The target is an F-box domain-containing protein from Morella rubra, and the sequence shown may be one domain of it: MATKIQKTIQAQTKENGRLPYLPLDVLIIIASYVAKRDANDWKQLKLVSQEFYHAASNQLSFKRMNLEDYCTPWLPTLAWHRVKQFCREARNPHEVFMEAARHLREEGITRLAIDKLRASASEGHKSARFFMAILYNAAQEETFRAQARNIIWHLRTQLGRKGMRILISVMRGWLTHHIGYGGLNFHVDKYVLCPDGYDPPFMADRGRKGQKKALL
The binder is a 68-residue minibinder, which began as: MLEKFKKIIKEMKDIVKKHPNDELEYYYKKAKKAFKLFKKSDSEEDRKEILKEAKYYRNQFLEVLKNL

F-box proteins commonly serve as the substrate-recognition parts of ubiquitin ligases. The site has two faces. One is a helical stretch, K162 to H178, where basic residues (K162, R165, R172) and two histidines (H177, H178) surround smaller or greasier ones (I166, S169, V170, G173, W174). The other is a loop, E68 to W80, which opens with two acids and continues through Y70, T72, P73, L75, P76, T77 and L78.

The starting binder met this site with two helices. On its helix 2, D22 packed on target K162 and paired with R165, E23 bonded to S169 and paired with R172, Y26 lay on I166 and V170, Y27 bonded to S169, and K30 reached the backbone of D69. On its helix 3, E53 held T72 and E63 bonded to H177.

Every structure and every outcome here was computed, not measured, so whether any of these designs really binds is unknown. Each variant was compared with the best design so far, the baseline.

**Variant 1: Q60N**

Q60 sat on binder helix 3, where it made only light contact with target G173 and H177. The replacement, asparagine, kept the amide but shortened the side chain by one carbon.

The variant ranked lower than the baseline, which stayed as it was. The model did not settle on a trustworthy placement, so no new contacts can be described. The shorter reach may have cost the binder its light touch on H177, though this is only an inference.

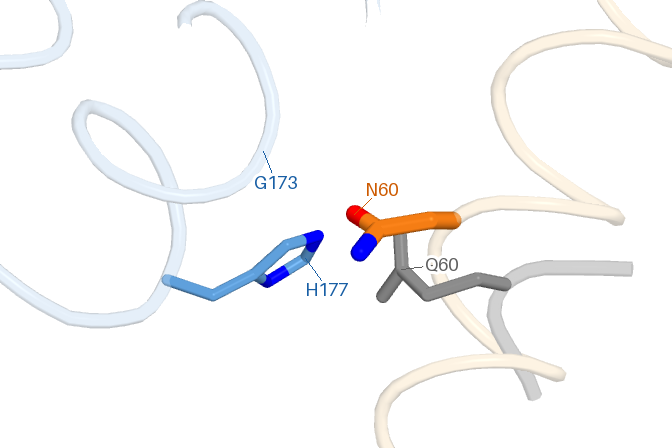
Binder Q60N near target G173 and H177, with the old side chain in gray, the new one in orange and the target's residues in blue. Each close-up shows one of several predicted models, with close polar atoms joined by dashes; a bond that most other predictions lack is treated as absent in the text.

**Variant 2: Y27A**

Y27, on helix 2, both packed on target S169 and hydrogen-bonded to it. Alanine replaced the whole phenol ring with a single methyl group.

By the model, this variant was far less likely to bind, and the baseline was kept. No reliable pose emerged. Alanine has neither a ring to pack nor a hydroxyl to bond with, which probably accounts for much of the loss.

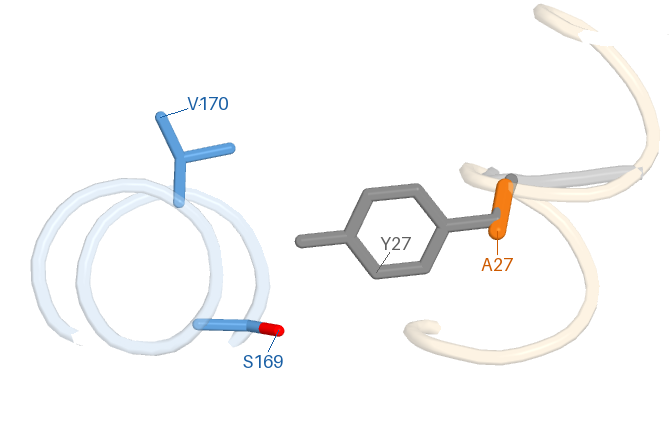
Binder Y27A near target S169 and V170, with the variant laid onto the earlier design's pose.

**Variant 3: E23N and E63D**

Two acids were changed together. E23, on helix 2, packed on and hydrogen-bonded to target S169 and formed a salt bridge with R172; asparagine removed its charge. E63, on helix 3, hydrogen-bonded to H177; aspartate kept the charge on a shorter side chain.

The modelled interface deteriorated sharply, and neither replacement was carried forward. Again the prediction gave no dependable pose. Losing a negative charge beside R172 is a plausible contributor, but the pair was tested only together, so the blame cannot be divided.

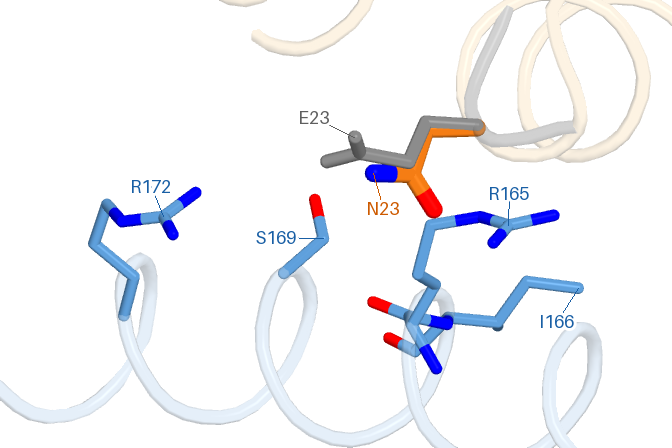
Binder E23N near target R165, I166, S169 and R172, with the variant laid onto the earlier design's pose.

**Variant 4: I50Y and N67R**

Both positions lay on helix 3, and neither I50 nor N67 had a steady contact with the target. Tyrosine at 50 brought a large aromatic ring with a hydroxyl; arginine at 67 brought a long, positively charged side chain.

This variant ranked higher, and both replacements became part of the baseline. Y50 now packed on target A79. R67 packed on R172, although two like charges sat close together there. Elsewhere, binder Y56 gained packing on P73, while D22 lost its salt bridge with R165. The new aromatic surface at 50 may have helped, but the two replacements were not separated, and the arginine's share is unknown.

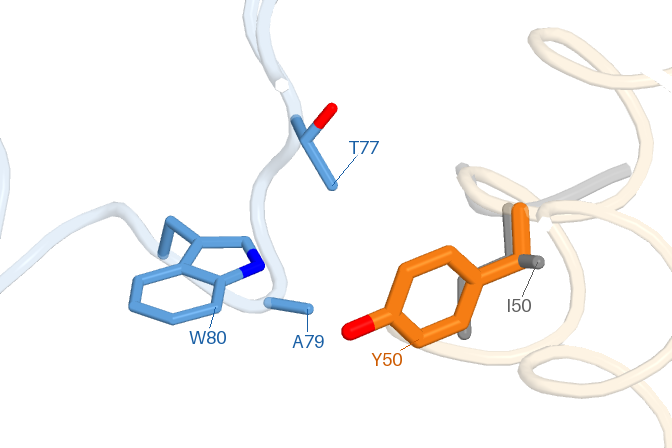
Binder I50Y near target T77, A79 and W80.

**Variant 5: K52L**

K52, on helix 3, packed on target L75. Leucine exchanged a long, charged side chain for a shorter, purely greasy one, facing a greasy neighbor.

The replacement was expected to hurt, and the baseline did not change. L52 made only slight contact with L75, and the pose shifted. D22 regained its salt bridge with R165, but hydrogen bonds from Y27 to the backbone of S169 and from Q60 to H177 disappeared. Lysine's longer chain may simply have covered L75 better, so matching grease with grease was not enough here.

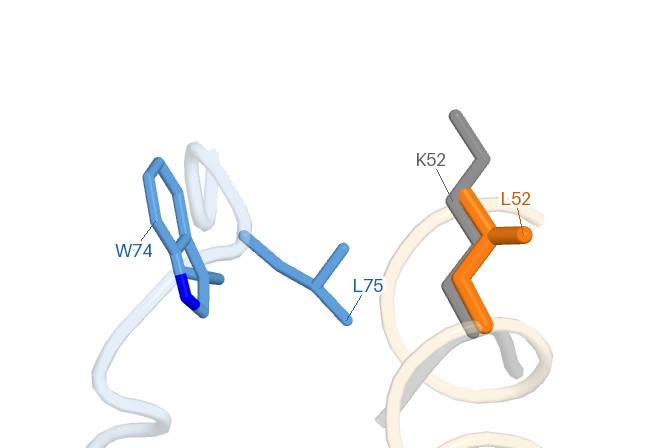
Binder K52L near target W74 and L75.

**Variant 6: Y26H**

Y26, on helix 2, packed on target I166 and V170. Histidine kept an aromatic ring, but a smaller and more polar one.

The variant ranked far lower, and Y26 was retained. H26 still packed on I166 but no longer on V170. D22 regained its salt bridge with R165, while D46 lost a hydrogen bond to the backbone of A79. A smaller, more polar ring is likely a poorer cover for two greasy side chains, and the recovered salt bridge did not make up for it in the prediction.

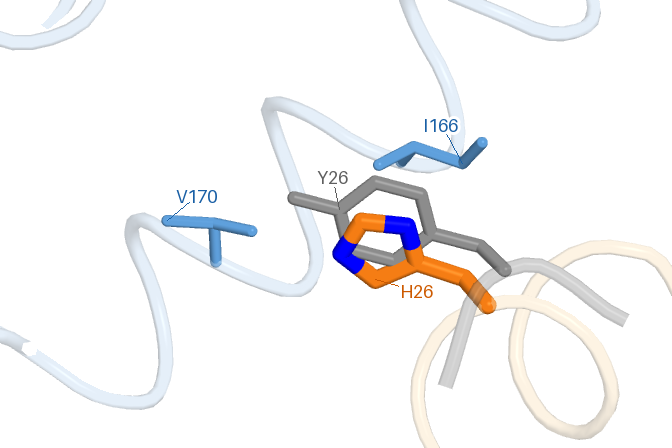
Binder Y26H near target I166 and V170.

**Variant 7: E49S**

E49, on helix 3, packed on target T77 and L78. Serine replaced it with a small, uncharged side chain that can still hydrogen-bond.

The modelled interface improved greatly, and S49 joined the baseline. The serine packed on L75 and hydrogen-bonded to the backbone of P76. Around it, D22 recovered its salt bridge with R165, L37 packed on Y70, and D46 packed on T77. Some contacts went the other way: D46 and Y50 left A79, and Y56 left P73. A small neutral side chain probably suits this mostly uncharged stretch of loop better than a glutamate does.

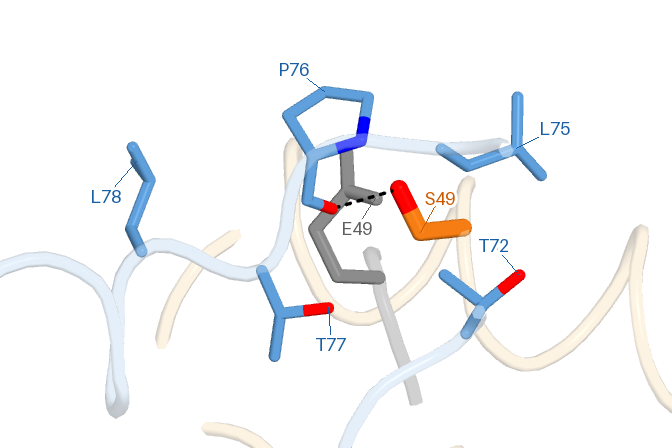
Binder E49S near target T72, L75, P76, T77 and L78.

**Variant 8: Y50M**

In the new baseline, Y50 packed on target Y70 and T77 and hydrogen-bonded to the backbone of Y70. Methionine offered a flexible, greasy side chain with no ring and no hydroxyl.

The model rated this variant far less likely to bind, so Y50 stayed. M50 kept its packing on T77 but lost both contacts with Y70. K30 gained a hydrogen bond to the backbone of D69, D46 packed on A79 and Y56 on W74, while S49 lost L75 and Y56 lost its bond to the backbone of G173. The missing hydroxyl and ring are the likeliest cause, since methionine could replace neither.

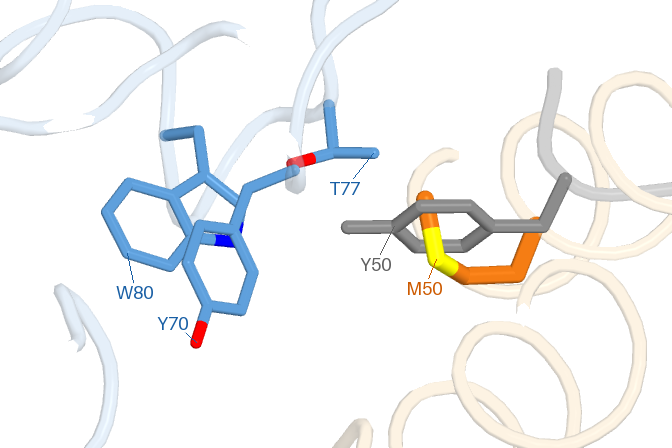
Binder Y50M near target Y70, T77 and W80.

**Variant 9: Y50I and E53S**

Here Y50, with the contacts just described, returned to the isoleucine of the starting design. At the same time E53, which packed on target T72 and hydrogen-bonded to it, became serine, shorter and uncharged.

A large drop in rank followed, and both original residues were kept. I50 and S53 each packed on L75, but the contacts with Y70, T77 and T72 were gone. S49 lost its own contacts with L75 and P76, and K52 also left L75. The binder had apparently traded polar contacts for crowding around one leucine. Y50M shows that losing the tyrosine alone can be costly; what E53S added cannot be told.

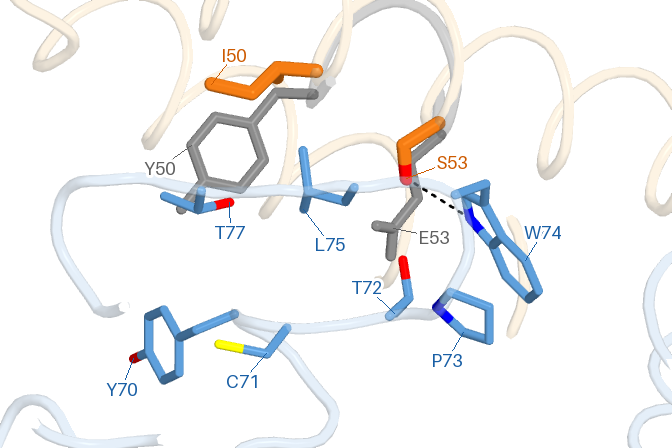
Binder Y50I and E53S near target Y70, C71, T72, P73, W74, L75 and T77.

**Variant 10: Y27I and L37V**

Y27 now hydrogen-bonded to the side chain of target S169 and to the backbone of S169 and V170, besides packing on S169. L37, also on helix 2, packed on Y70. Isoleucine removed the ring and hydroxyl at 27; valine trimmed the greasy side chain at 37.

Predicted binding deteriorated severely, and the baseline stood. There was no pose firm enough to read. Isoleucine cannot supply the tyrosine's side-chain hydrogen bonds, and Y27A had already fared badly alone, so the change at 27 is a likely contributor. The effect of L37V remains open.

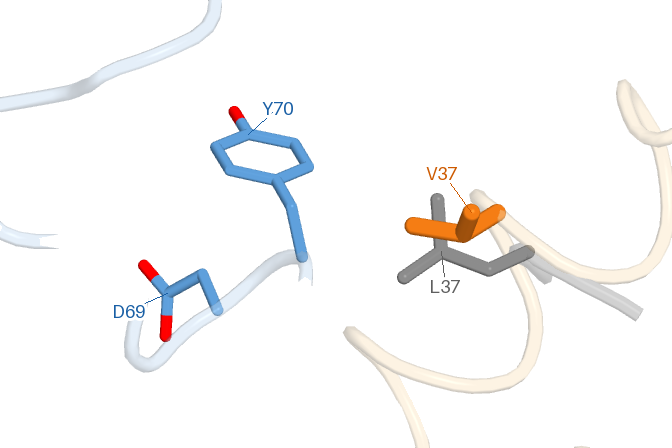
Binder L37V near target D69 and Y70, with the variant laid onto the earlier design's pose.

**Variant 11: D22W and E53F**

D22 packed on target K162 and formed a salt bridge with R165, while E53 held T72 as before. Both acids gave way to large aromatic residues.

This variant, too, was expected to hurt badly, and neither replacement was adopted. W22 still packed on K162 but had no charge to offer R165. F53 packed widely, on Y70, C71, T72 and L75, yet lost the hydrogen bond to T72. Contacts from E23 to S169, S49 to L75 and Y56 to the backbone of G173 also vanished. More packing did not offset the lost polar contacts in the prediction, though the two positions cannot be judged separately.

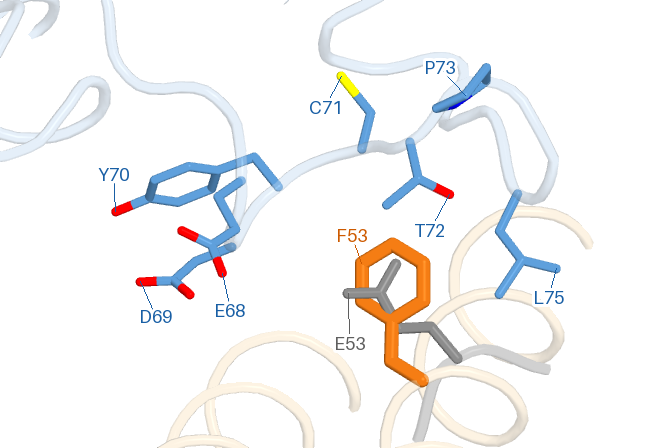
Binder E53F near target E68, D69, Y70, C71, T72, P73 and L75.

**Variant 12: K33N and E53N**

K33, on helix 2, packed on target D69 and Y70. Asparagine shortened it and removed its positive charge. E53 also became asparagine, which is neutral but still polar.

The variant ranked lower, though without the steep fall of several others, and the baseline was unchanged. N33 made only faint contact with D69. N53 packed on T72 and W74 and hydrogen-bonded to W74, but no longer to T72. S49 switched its hydrogen bonds from P76 to T72 and L75. Losing a positive charge beside D69 may have mattered; the new contacts at 53 did not rescue the pair.

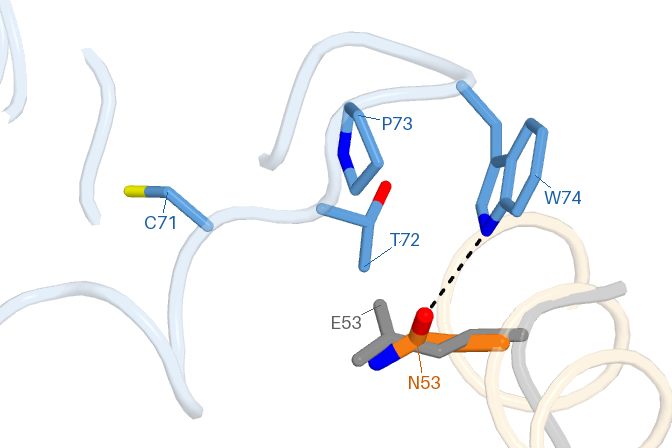
Binder E53N near target C71, T72, P73 and W74.

**Variant 13: Q60F and E63K**

Both residues, on helix 3, hydrogen-bonded to target H177. Phenylalanine at 60 exchanged an amide for a greasy ring, and lysine at 63 reversed the charge.

The modelled interface became much worse, and both replacements were dropped. F60 packed on G173 and W174 but lost H177, whereas K63 kept a hydrogen bond to H177. Farther away, D46 lost its contacts with T77 and L78. The ring's new packing evidently did not compensate, and a positive charge on this largely basic face may have been unwelcome, but the pair leaves each share uncertain.

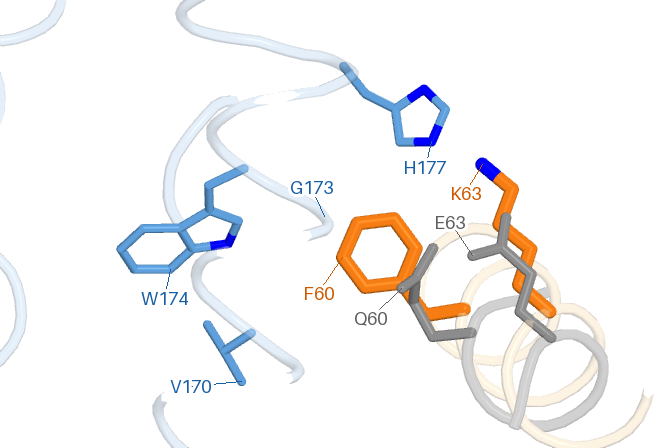
Binder Q60F and E63K near target V170, G173, W174 and H177.

**Variant 14: D46L**

D46, on helix 3, packed on target T77 and L78 and hydrogen-bonded to the backbone of L78 and A79. Leucine was similar in size but greasy.

By the model, binding became far less likely, and D46 was kept. L46 packed on L78 and A79 but could not form the hydrogen bonds. L37 and Y50 lost contacts with Y70, and S49 left L75. The lost backbone bonds offer a reasonable explanation: the loop has greasy side chains, but its backbone still needs polar partners.

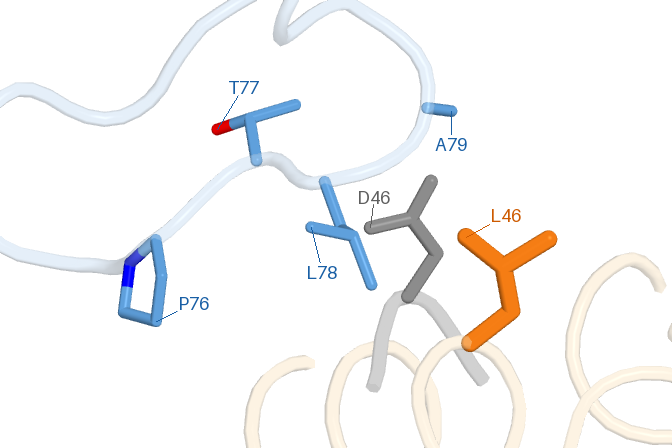
Binder D46L near target P76, T77, L78 and A79.

**Variant 15: E23A and D46I**

E23 packed on target R165 and S169 and hydrogen-bonded to S169; alanine removed nearly all of that side chain. D46, with the contacts just given, became isoleucine, another greasy residue.

The result was a far lower rank, and the baseline held. No convincing pose was found. Both replacements discarded a charge and hydrogen-bonding groups. D46L suggests that the change at 46 could do much of the harm, but the part played by E23A was not isolated.

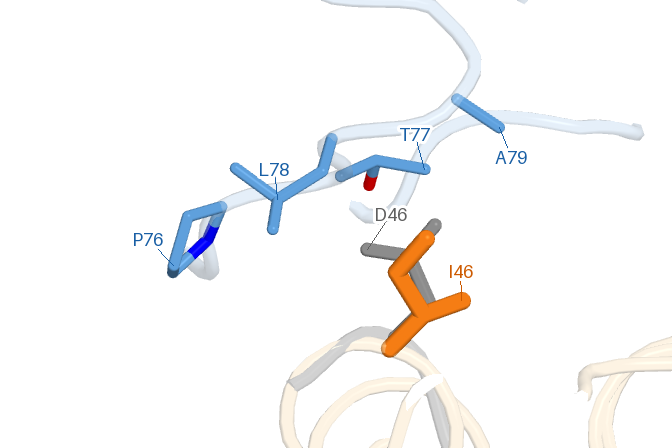
Binder D46I near target P76, T77, L78 and A79, with the variant laid onto the earlier design's pose.

**Variant 16: S43D**

S43 lay in the loop before helix 3 and only brushed target L78. Aspartate added a negative charge and a little bulk.

The prediction worsened greatly, and S43 remained. D43 had no steady contact with the target. L37 lost Y70, E45 lost L78 and S49 lost L75. A charge beside a leucine is a poor match, but so slight an original contact does not explain so large a fall.

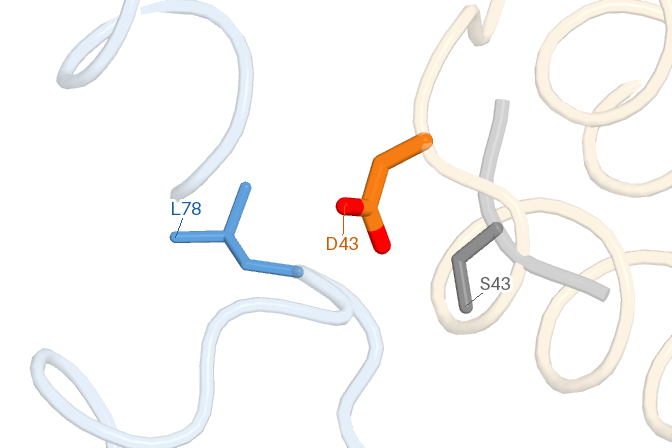
Binder S43D near target L78.

**The resulting design**

The best design overall was the one reached with E49S, which also carried I50Y and N67R. It ranked far higher than the starting binder, and its predicted interface was confident: MLEKFKKIIKEMKDIVKKHPNDELEYYYKKAKKAFKLFKKSDSEEDRKSYLKEAKYYRNQFLEVLKRL

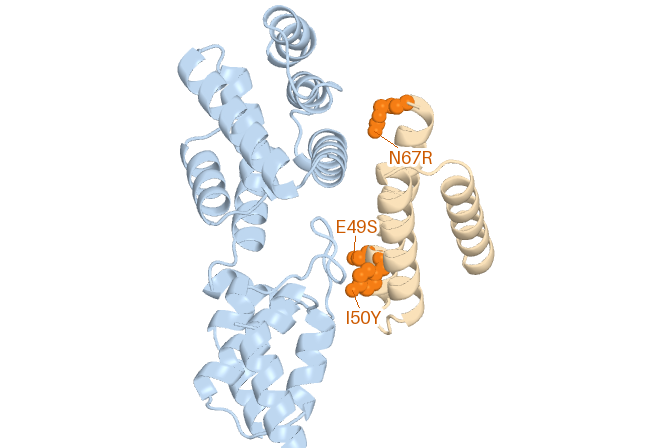
The whole final complex, with the target in pale blue, the binder in pale orange and the side chains that differ from the start shown as orange spheres.

**What this target wants from a binder**

The predictions favor a binder that covers the target's helix with tyrosines and acids, and its loop with a mix of small, polar and aromatic side chains. Against the helix, Y26 should stay a full tyrosine over I166 and V170, and Y27 should keep both ring and hydroxyl at S169. Acids at 22 and 23 suit the basic neighbors R165 and R172, though they were tested only in pairs. Q60 appears to need its full length and its amide near H177; E63 is probably best left alone, on weaker evidence.

Against the loop, the clearest gain came from a small, neutral serine at 49, beside L75 and P76. Tyrosine at 50 is favored for its contacts with Y70 and T77, and aspartate at 46 for its bonds to the backbone of L78 and A79. Lysine at 52 outranked leucine over L75. E53 is best kept for T72, and K33 and L37 for the start of the loop, but those three were never changed alone. R67 came in with Y50, and its closeness to R172 leaves its value in doubt.

The main thing to avoid is adding grease at the expense of polar contacts. Greasy replacements at 46, 50 and 52 ranked lower even when tested alone, and those at 53 and 60 did so in pairs. A new charge at 43 is also disfavored, for reasons the contacts do not make clear.